A nanobody against a TUDOR domain-containing protein: single and paired mutations at the interface

Target, Hypervirulence associated protein TUDOR domain-containing protein (possibly one domain of it): MNNENVFFNPGDAISSSHDFKEARRSAQIIKAGKPTAKKIVIVNDTENGKYAIYFADQEVDQGKGKAYRIVDKL
Binder, the starting nanobody (VHH): QVQLQESGGGLVQAGGSLRLSCKASGIILSDYRNTWYRQAPGKERELVALITSDGAPVTVDSVKGRFTISRDNVQNTVYLEMNNLKPEDTAVYYCNARDPDNKRDYWGQGTQVTVSS

Folding the sequences together gives this model.
């Protein structure tokens, strides 16, 4: 639980919202679609307050894409 | 060798419909997460729709209710049905297959969709 950033390309976002409850609900719906072992993250862009949902395997190297903080993992 | 081949693009009037296809060889699409991306001139590539290996479809909000992704496992083909097309849907559409366990991507060459008013 520190200030480590994770990096994603915004074009890979599955969903985004300024409301955490909407983001969590969207992530739960995606997870409930009978996926196998797929990890979904909810991240936050602290500069604009937006939450976004990505598949964890879409993470890119530090310094590429956009920086986020992880808020939840599913 | 792995190959993804998109087809079904073209020129269509606003309000029209198109069905894109992505036929795969060298892999079995249902072992992968299958994603349609699009890229308009001067813009970054963006996710439009995906279908998980288990067949769960997801679409982004901007196309929800207008686009539908599906997969035919017998034909090893993924589809994007696009309805009520708008000029802002104009882009090159790319098919992607991703193995999330080893982060290996396969991409098609893209198919142009142009929506005129």
């Amino acid at each position: 639980m520190n200030n480590e950033n994770v990096f994603f390309n915004p074009g890979d976002a599955i969903s985004s919202s300024h409301d955490f409850k909407e983001a969590r609900r969207s992530a739960q719906i995606i997870k409930a679609g009978k996926p196998t072992a797929k990890k979904i993250v909810i991240v936050n862009d602290t500069e604009n307050g937006k939450y976004a949902i990505y598949f964890a395997d879409q993470e890119v190297d530090q310094g590429k894409g956009k920086a986020y903080r992880i808020v939840d993992k599913l | 060798q792995v190959q993804l081949q998109e087809s079904g693009g073209g020129l269509v009037q606003a309000g029209g419909s198109l069905r894109l296809s992505c036929k795969a060889s060298g892999i079995i699409l249902s072992d992968y997460r299958n994603t349609w991306y699009r890229q308009a001139p001067g813009k970054e590539r963006e996710l439009v729709a995906l279908i998980t290996s288990d067949g769960a479809p997801v679409t982004v909000d901007s196309v929800k209710g207008r686009f539908t992704i599906s997969r035919d496992n017998v034909q090893n083909t993924v589809y994007l049905e696009m309805n009520n097309l708008k000029p802002e849907d104009t882009a090159v559409y790319y098919c992607n297959a991703r193995d999330p366990d080893n982060k290996r991507d396969y991409w098609g060459q893209g198919t142009q969709v142009t929506v005129s008013s």

Residues are numbered sequentially along each chain. The site on the target combines acidic residues (Asp12, Asp57), greasy ones (Ile14, Ile30, Phe55) and a loop, Lys34 to Lys38, with a lysine at each end. In the starting design, the binder's Arg33 (CDR1) and Arg98 (CDR3) both formed salt bridges with target Asp57. In CDR2, binder Leu50 lay against Phe55, Val58 against Ile30, and Asp54 against Lys34 and Pro35, with a hydrogen bond to the backbone of Thr36. Framework residues Tyr37 and Leu47 reached target residues Gly11, Asp12 and Gln58. Everything reported here, structures and outcomes alike, was computed by a structure prediction model and has not been tested by experiment.

Trial 1 took the starting design as the template and placed tyrosine in place of Ala56 and valine in place of Pro57, both in CDR2. The binder bearing these two mutations was predicted to engage the target more tightly than the template did. Ala56 had made only slight contact with target Gly33. Tyr56 hydrogen-bonded to the backbone of Ile30 and lay against Ile30, Gly33 and Lys34, while residue 57 had no steady contact before or after. The larger aromatic side chain probably helped by covering more of the target, although the two mutations were not separated. Both were carried forward.

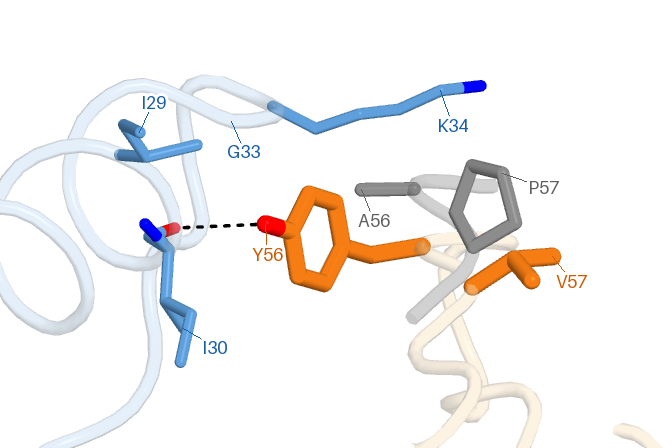
Tyrosine in place of Ala56 and valine in place of Pro57, near target residues Ile29, Ile30, Gly33 and Lys34; old side chains are gray, new ones orange and the target's residues blue. Only one of the repeated predictions is pictured each time, with dashes for its possible hydrogen bonds; some don't hold up in repeat predictions, and the text doesn't count them.

Trial 2 placed aspartate in place of Thr52 and glycine in place of Asp54, again in CDR2. Put simply, this pair was predicted to make the binder stick to the target more tightly. Thr52 had touched target Lys38, and Asp54 had bonded to Thr36 and formed a salt bridge with Lys38. Afterwards Asp52 hydrogen-bonded to both the backbone and the side chain of Thr36, while Gly54 hardly met the target. The acidic group had in effect moved from position 54 to position 52, which may suit Thr36 better, even at the cost of the salt bridge. Both mutations joined the template.

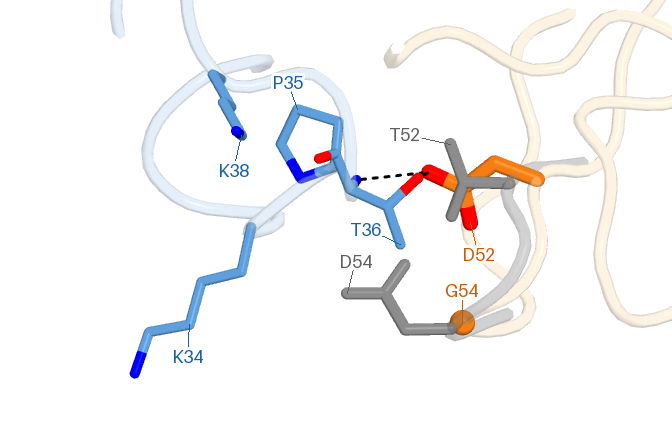
Aspartate in place of Thr52 and glycine in place of Asp54, near target residues Lys34, Pro35, Thr36 and Lys38.

Trial 3 placed histidine in place of Arg98 and asparagine in place of Lys103, both in CDR3. Seemingly, the variant's predicted affinity for the target, compared with that of the template, was far lower. Arg98 had formed a salt bridge with target Asp57 and bonded to its backbone, and Lys103 had lain against the same residue. The model could not place the variant reliably, so its new contacts cannot be read. Weaker positive charge facing Asp57 is a likely reason. The template was unchanged.

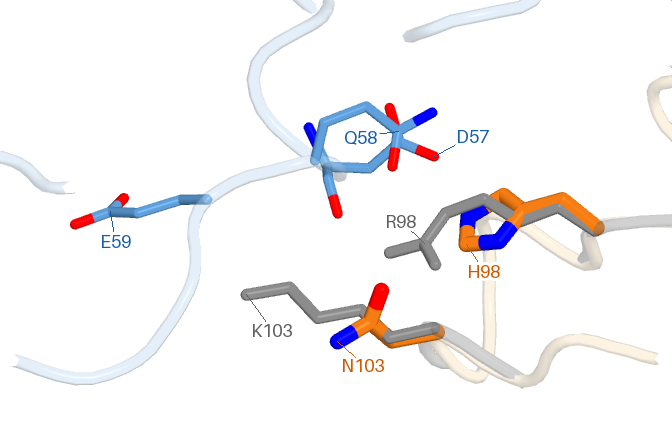
Histidine in place of Arg98 and asparagine in place of Lys103, laid onto the template's pose near target residues Asp57, Gln58 and Glu59.

Trial 4 returned to the same two positions, with asparagine in place of Arg98 and arginine in place of Lys103. The binder bearing them was predicted to engage the target far less tightly than the template did. Position 103 kept its positive charge, but position 98 lost the one that had paired with target Asp57, and no dependable pose emerged. The charge lost at 98 may explain the result, though the pair was tested only together. Neither mutation was kept.

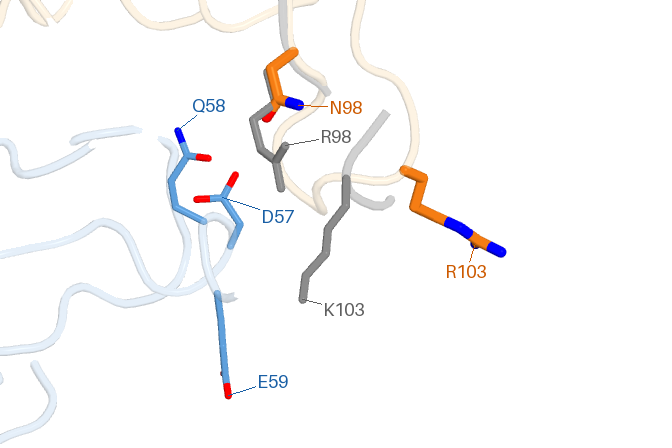
Asparagine in place of Arg98 and arginine in place of Lys103, laid onto the template's pose near target residues Asp57, Gln58 and Glu59.

Trial 5 placed threonine in place of Asp52, restoring the starting residue, and valine in place of Tyr56. Put simply, the pair was predicted to make this binder stick to the target far less tightly. Asp52 had held target Thr36, and Tyr56 had covered Ile30, Gly33 and Pro35. The variant found no settled position. Valine is much smaller than tyrosine and threonine carries no charge, so either change could have contributed. The template stood.

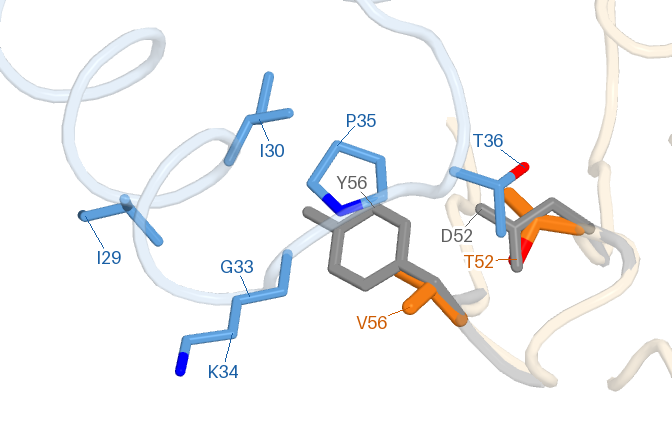
Threonine in place of Asp52 and valine in place of Tyr56, laid onto the template's pose near target residues Ile29, Ile30, Gly33, Lys34, Pro35 and Thr36.

Trial 6 placed phenylalanine in place of Tyr56 and tyrosine in place of Asp101, a CDR3 residue. Seemingly, the variant's predicted affinity for the target, compared with that of the template, was far lower. Asp101 had made only marginal contact with target Lys38, and phenylalanine keeps the aromatic ring of Tyr56. The contacts therefore do not explain the size of the loss, and the model gave no trustworthy pose. The template was retained.

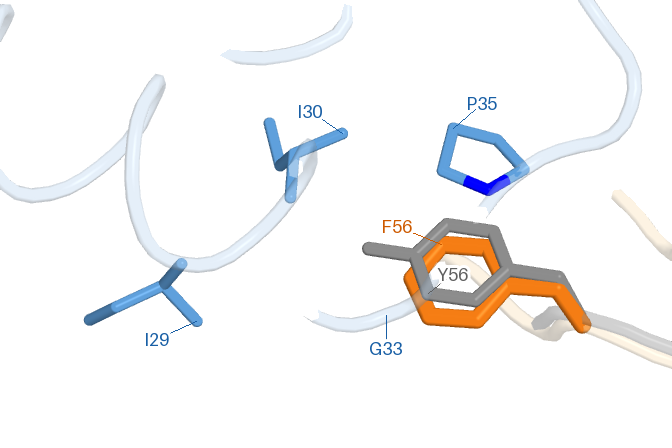
Phenylalanine in place of Tyr56, laid onto the template's pose near target residues Ile29, Ile30, Gly33 and Pro35.

Trial 7 placed serine in place of Tyr56 and glycine in place of Pro100, in CDR3. The binder bearing both was predicted to engage the target far less tightly than the template did. Tyr56 had covered Ile30, Gly33 and Pro35 of the target, and Pro100 had rested against Asp57. Both replacements are smaller and would be expected to fill less of the interface, but their shares cannot be divided. Neither was carried forward.

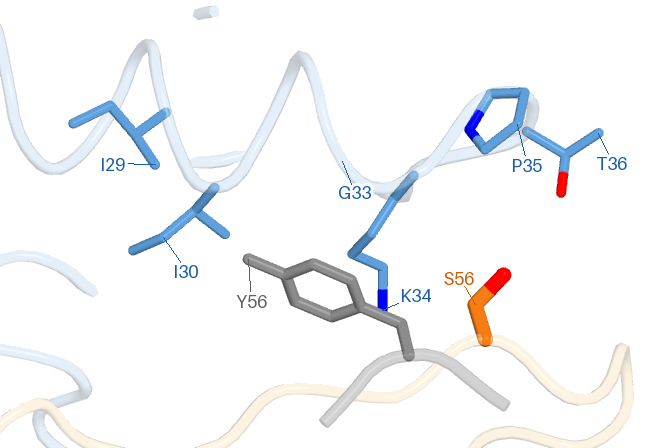
Serine in place of Tyr56, near target residues Ile29, Ile30, Gly33, Lys34, Pro35 and Thr36.

Trial 8 placed asparagine in place of Asp52 and glycine in place of Asp101. Put simply, these mutations were predicted to make the binder stick to the target far less tightly. Asparagine is close to aspartate in size and can still hydrogen-bond, but it is uncharged. Losing the negative charge that had faced target Thr36 may have mattered, as may the change at 101. The placement was too uncertain to tell, and the template stayed.

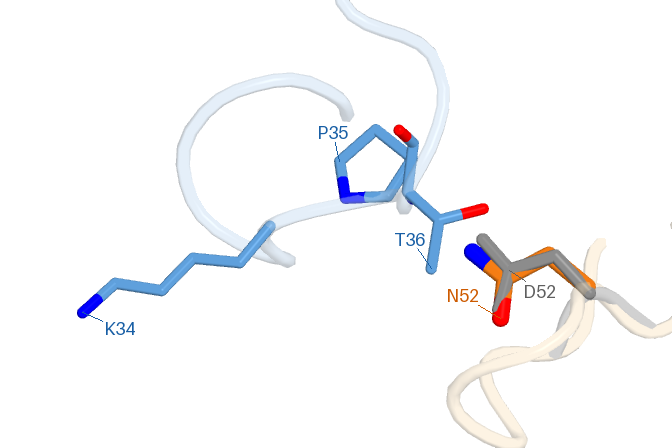
Asparagine in place of Asp52, laid onto the template's pose near target residues Lys34, Pro35 and Thr36.

Trial 9 placed proline in place of Leu50, in CDR2, and glutamate in place of Asp101. Seemingly, the variant's predicted affinity for the target, compared with that of the template, was far lower. Leu50 had lain against target Phe55, one greasy side chain on another. Proline is stiffer and may have disturbed the binder's own backbone there, while glutamate preserved the charge at 101. No firm pose was obtained, and the template did not change.

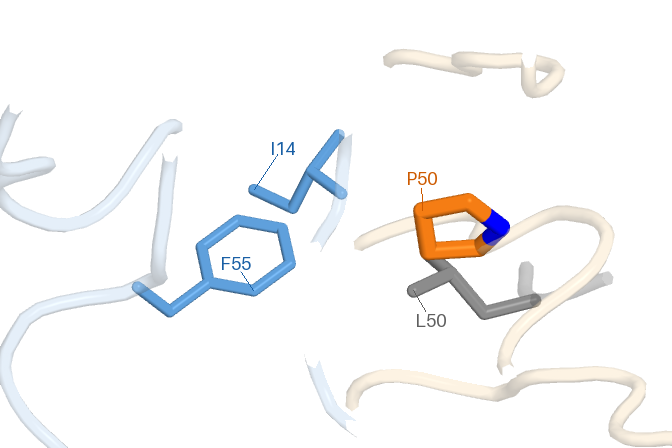
Proline in place of Leu50, near target residues Ile14 and Phe55.

Trial 10 placed phenylalanine in place of Asp52 and serine in place of Gly54. The binder bearing them was predicted to engage the target far less tightly than the template did. This variant did receive a readable pose, but a shifted one. Phe52 lay against target Lys34 and Phe55, and Ser54 against Pro35, whereas the bonds from Asp52 to Thr36 were gone. Arg33 no longer lay against Phe55, nor Val58 against Ile14. The new greasy contact apparently did not repay those losses. The template was kept.

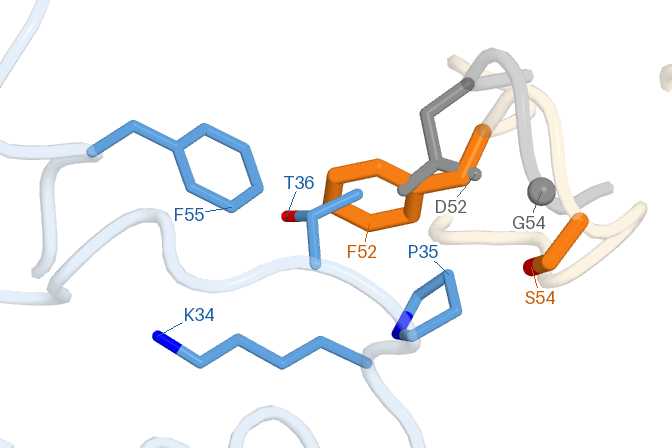
Phenylalanine in place of Asp52 and serine in place of Gly54, near target residues Lys34, Pro35, Thr36 and Phe55.

Trial 11 placed phenylalanine in place of Tyr56, this time alone. Put simply, the mutation was predicted to make this binder stick to the target far less tightly. The two side chains differ only by tyrosine's hydroxyl, so that group appears to matter. Yet the template's Tyr56 showed only packing, against Ile30, Gly33 and Pro35, so the contacts leave the result partly unexplained. Tyr56 remained.

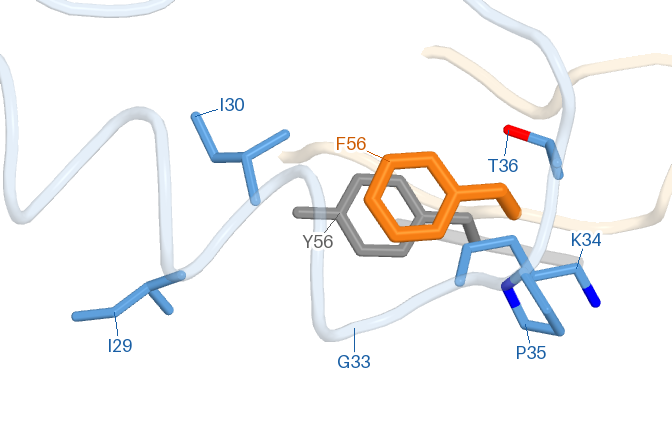
Phenylalanine in place of Tyr56, near target residues Ile29, Ile30, Gly33, Lys34, Pro35 and Thr36.

Trial 12 placed leucine in place of Asp52 and glycine in place of Arg98. Seemingly, the variant's predicted affinity for the target, compared with that of the template, was far lower. Two charged residues were removed at once, one bonded to target Thr36 and the other paired with Asp57. Either loss could plausibly have weakened the complex, and no clear pose was returned. The template was left as it was.

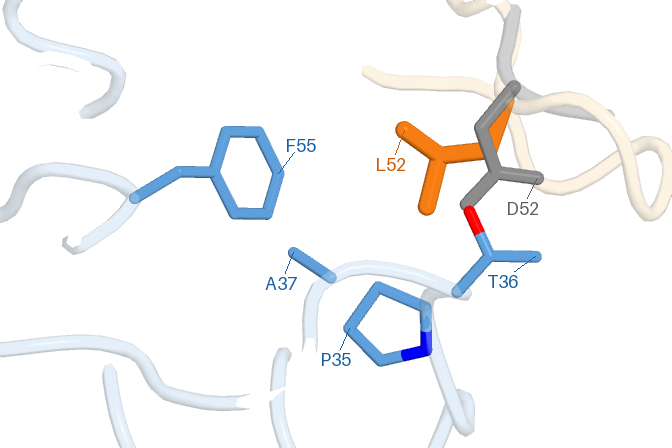
Leucine in place of Asp52, laid onto the template's pose near target residues Pro35, Thr36, Ala37 and Phe55.

Trial 13 placed lysine in place of Arg33, in CDR1, as its only mutation. The binder bearing it was predicted to engage the target far less tightly than the template did. Arg33 had lain against target Phe55 while forming a salt bridge with Asp57. Lysine keeps the positive charge, so charge alone seems not to suffice; arginine's broader, flatter end group may serve both neighbours better. Arg33 was retained.

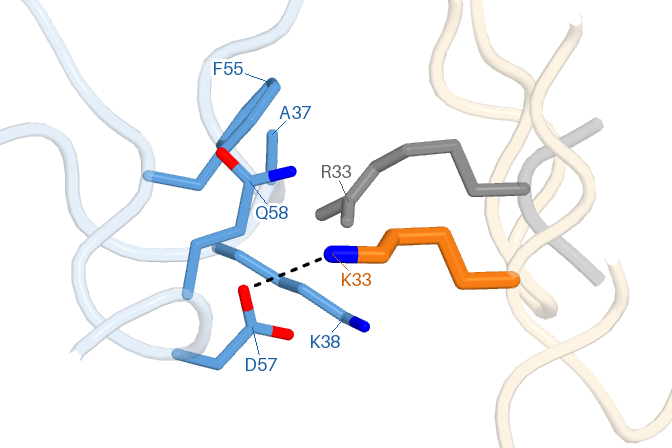
Lysine in place of Arg33, near target residues Ala37, Lys38, Phe55, Asp57 and Gln58.

Trial 14 placed aspartate in place of Gly54, restoring the starting residue, and phenylalanine in place of Arg98. Put simply, the pair was predicted to make the binder stick to the target far less tightly. Phenylalanine cannot form the salt bridge that Arg98 had made with target Asp57, which is a likely cause, though the aspartate may also have contributed. The template carried on unaltered.

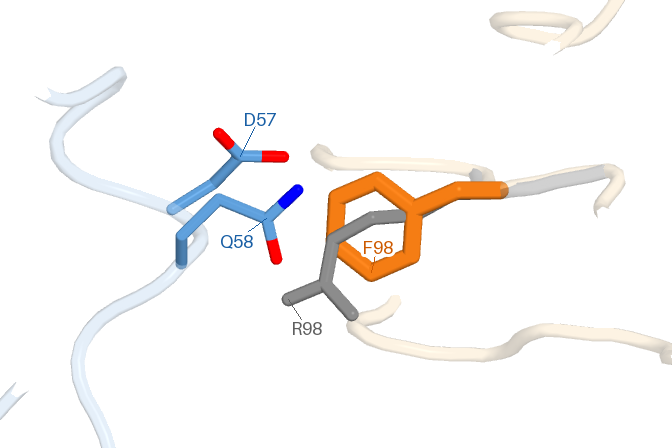
Phenylalanine in place of Arg98, laid onto the template's pose near target residues Asp57 and Gln58.

Trial 15 placed leucine in place of Asp52 and tyrosine in place of Asp101. Seemingly, the variant's predicted affinity for the target, compared with that of the template, was far lower. Leucine cannot hydrogen-bond through its side chain as Asp52 had done with target Thr36, which may account for part of the loss. The contribution of position 101 stayed unresolved, and neither mutation was adopted.

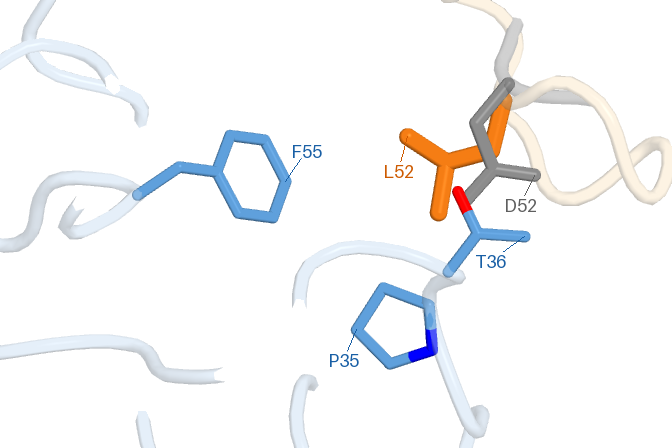
Leucine in place of Asp52, laid onto the template's pose near target residues Pro35, Thr36 and Phe55.

Trial 16 placed leucine in place of Asp101 and changed nothing else. The binder bearing it was predicted to engage the target far less tightly than the template did. Asp101 had only grazed target Lys38, so its contacts do not explain so large an effect. Asp101 stayed.

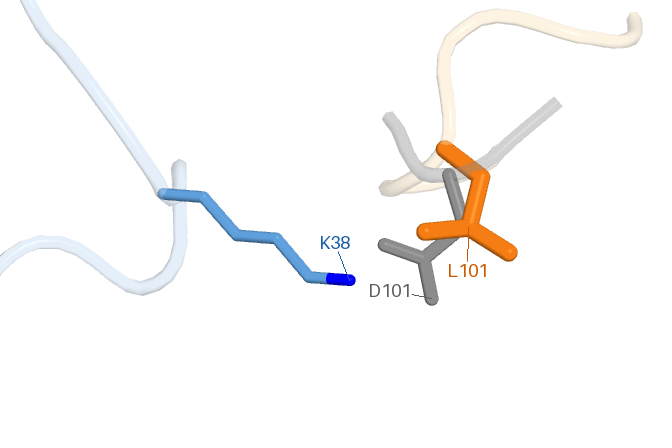
Leucine in place of Asp101, laid onto the template's pose near target residue Lys38.

Trial 17 placed histidine in place of Val58, in CDR2, as a single mutation. Put simply, it was predicted to make this binder stick to the target far more tightly. Val58 had lain against target Ile14 only. His58 touched both Ile14 and Ile30 and hydrogen-bonded to the backbone of Ile14, while Tyr56 exchanged its contact with Ile30 for one with Lys34. Histidine probably suited the spot because it offers both a ring and a polar group. The mutation entered the template.

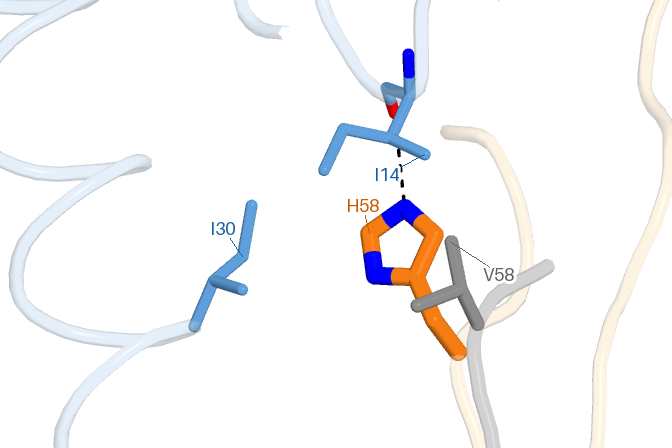
Histidine in place of Val58, near target residues Ile14 and Ile30.

Trial 18 placed glutamine in place of Tyr56 and lysine in place of Asp101. Seemingly, the variant's predicted affinity for the target, compared with that of the template, was far lower. Tyr56 now lay against target Gly33, Lys34 and Pro35. Glutamine is polar but has no aromatic ring, and lysine reverses the charge near Lys38; both may have hurt. The template was not changed.

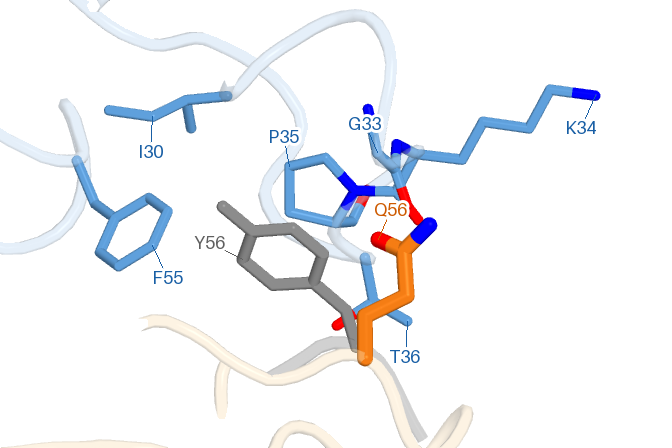
Glutamine in place of Tyr56, laid onto the template's pose near target residues Ile30, Gly33, Lys34, Pro35, Thr36 and Phe55.

Trial 19 placed glutamine in place of Asp52 and glycine in place of Tyr56. The binder bearing both was predicted to engage the target far less tightly than the template did. Glutamine lacks the charge of Asp52, and glycine has no side chain with which to cover Gly33, Lys34 and Pro35 of the target. Each is a plausible cause, and the trial did not separate them. Neither was kept.

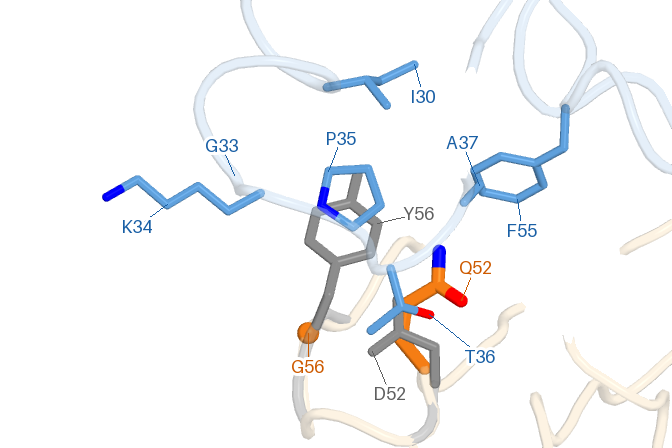
Glutamine in place of Asp52 and glycine in place of Tyr56, laid onto the template's pose near target residues Ile30, Gly33, Lys34, Pro35, Thr36, Ala37 and Phe55.

The best design overall was therefore the template left by trial 17, with Asp52, Gly54, Tyr56, Val57 and His58, and it was predicted to bind far more tightly than the starting design: QVQLQESGGGLVQAGGSLRLSCKASGIILSDYRNTWYRQAPGKERELVALIDSGGYVHTVDSVKGRFTISRDNVQNTVYLEMNNLKPEDTAVYYCNARDPDNKRDYWGQGTQVTVSS

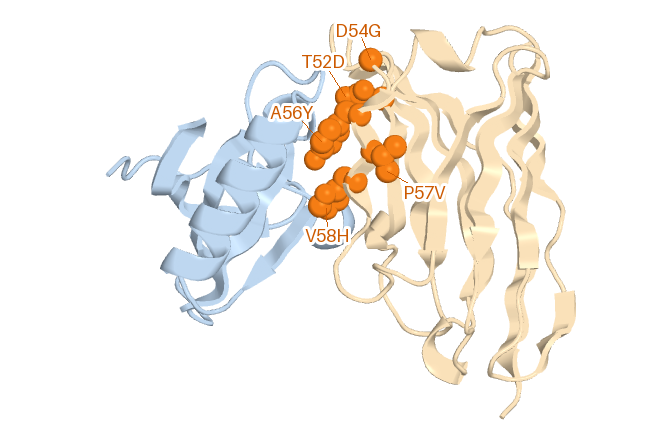
The whole final complex, with the target in pale blue, the binder in pale orange and the side chains that differ from the start as orange spheres.

Taken together, the predictions favor a binder that meets this target with a few well-matched side chains. Target Asp57 calls for positive charge. Arginine is preferred at binder position 33, where even lysine alone fared far worse, and probably at 98, where four replacements failed, though always beside a second mutation. In CDR2, tyrosine is favored at 56, beside Gly33, Lys34 and Pro35; phenylalanine alone fell far short, and smaller or non-aromatic residues failed in pairs. Histidine is favored over valine at 58, where it can both touch Ile14 and Ile30 and form a hydrogen bond. Aspartate at 52 suits Thr36, and no uncharged replacement succeeded, but every test there included another mutation. Glycine at 54 is favored only as a partner to Asp52. A greasy residue at 50 fits Phe55, and proline there is best avoided, with the same caution about pairing. Asp101 is best left alone, since leucine by itself was costly for reasons the contacts do not show. The separate roles of Val57, Pro100 and Lys103 remain open.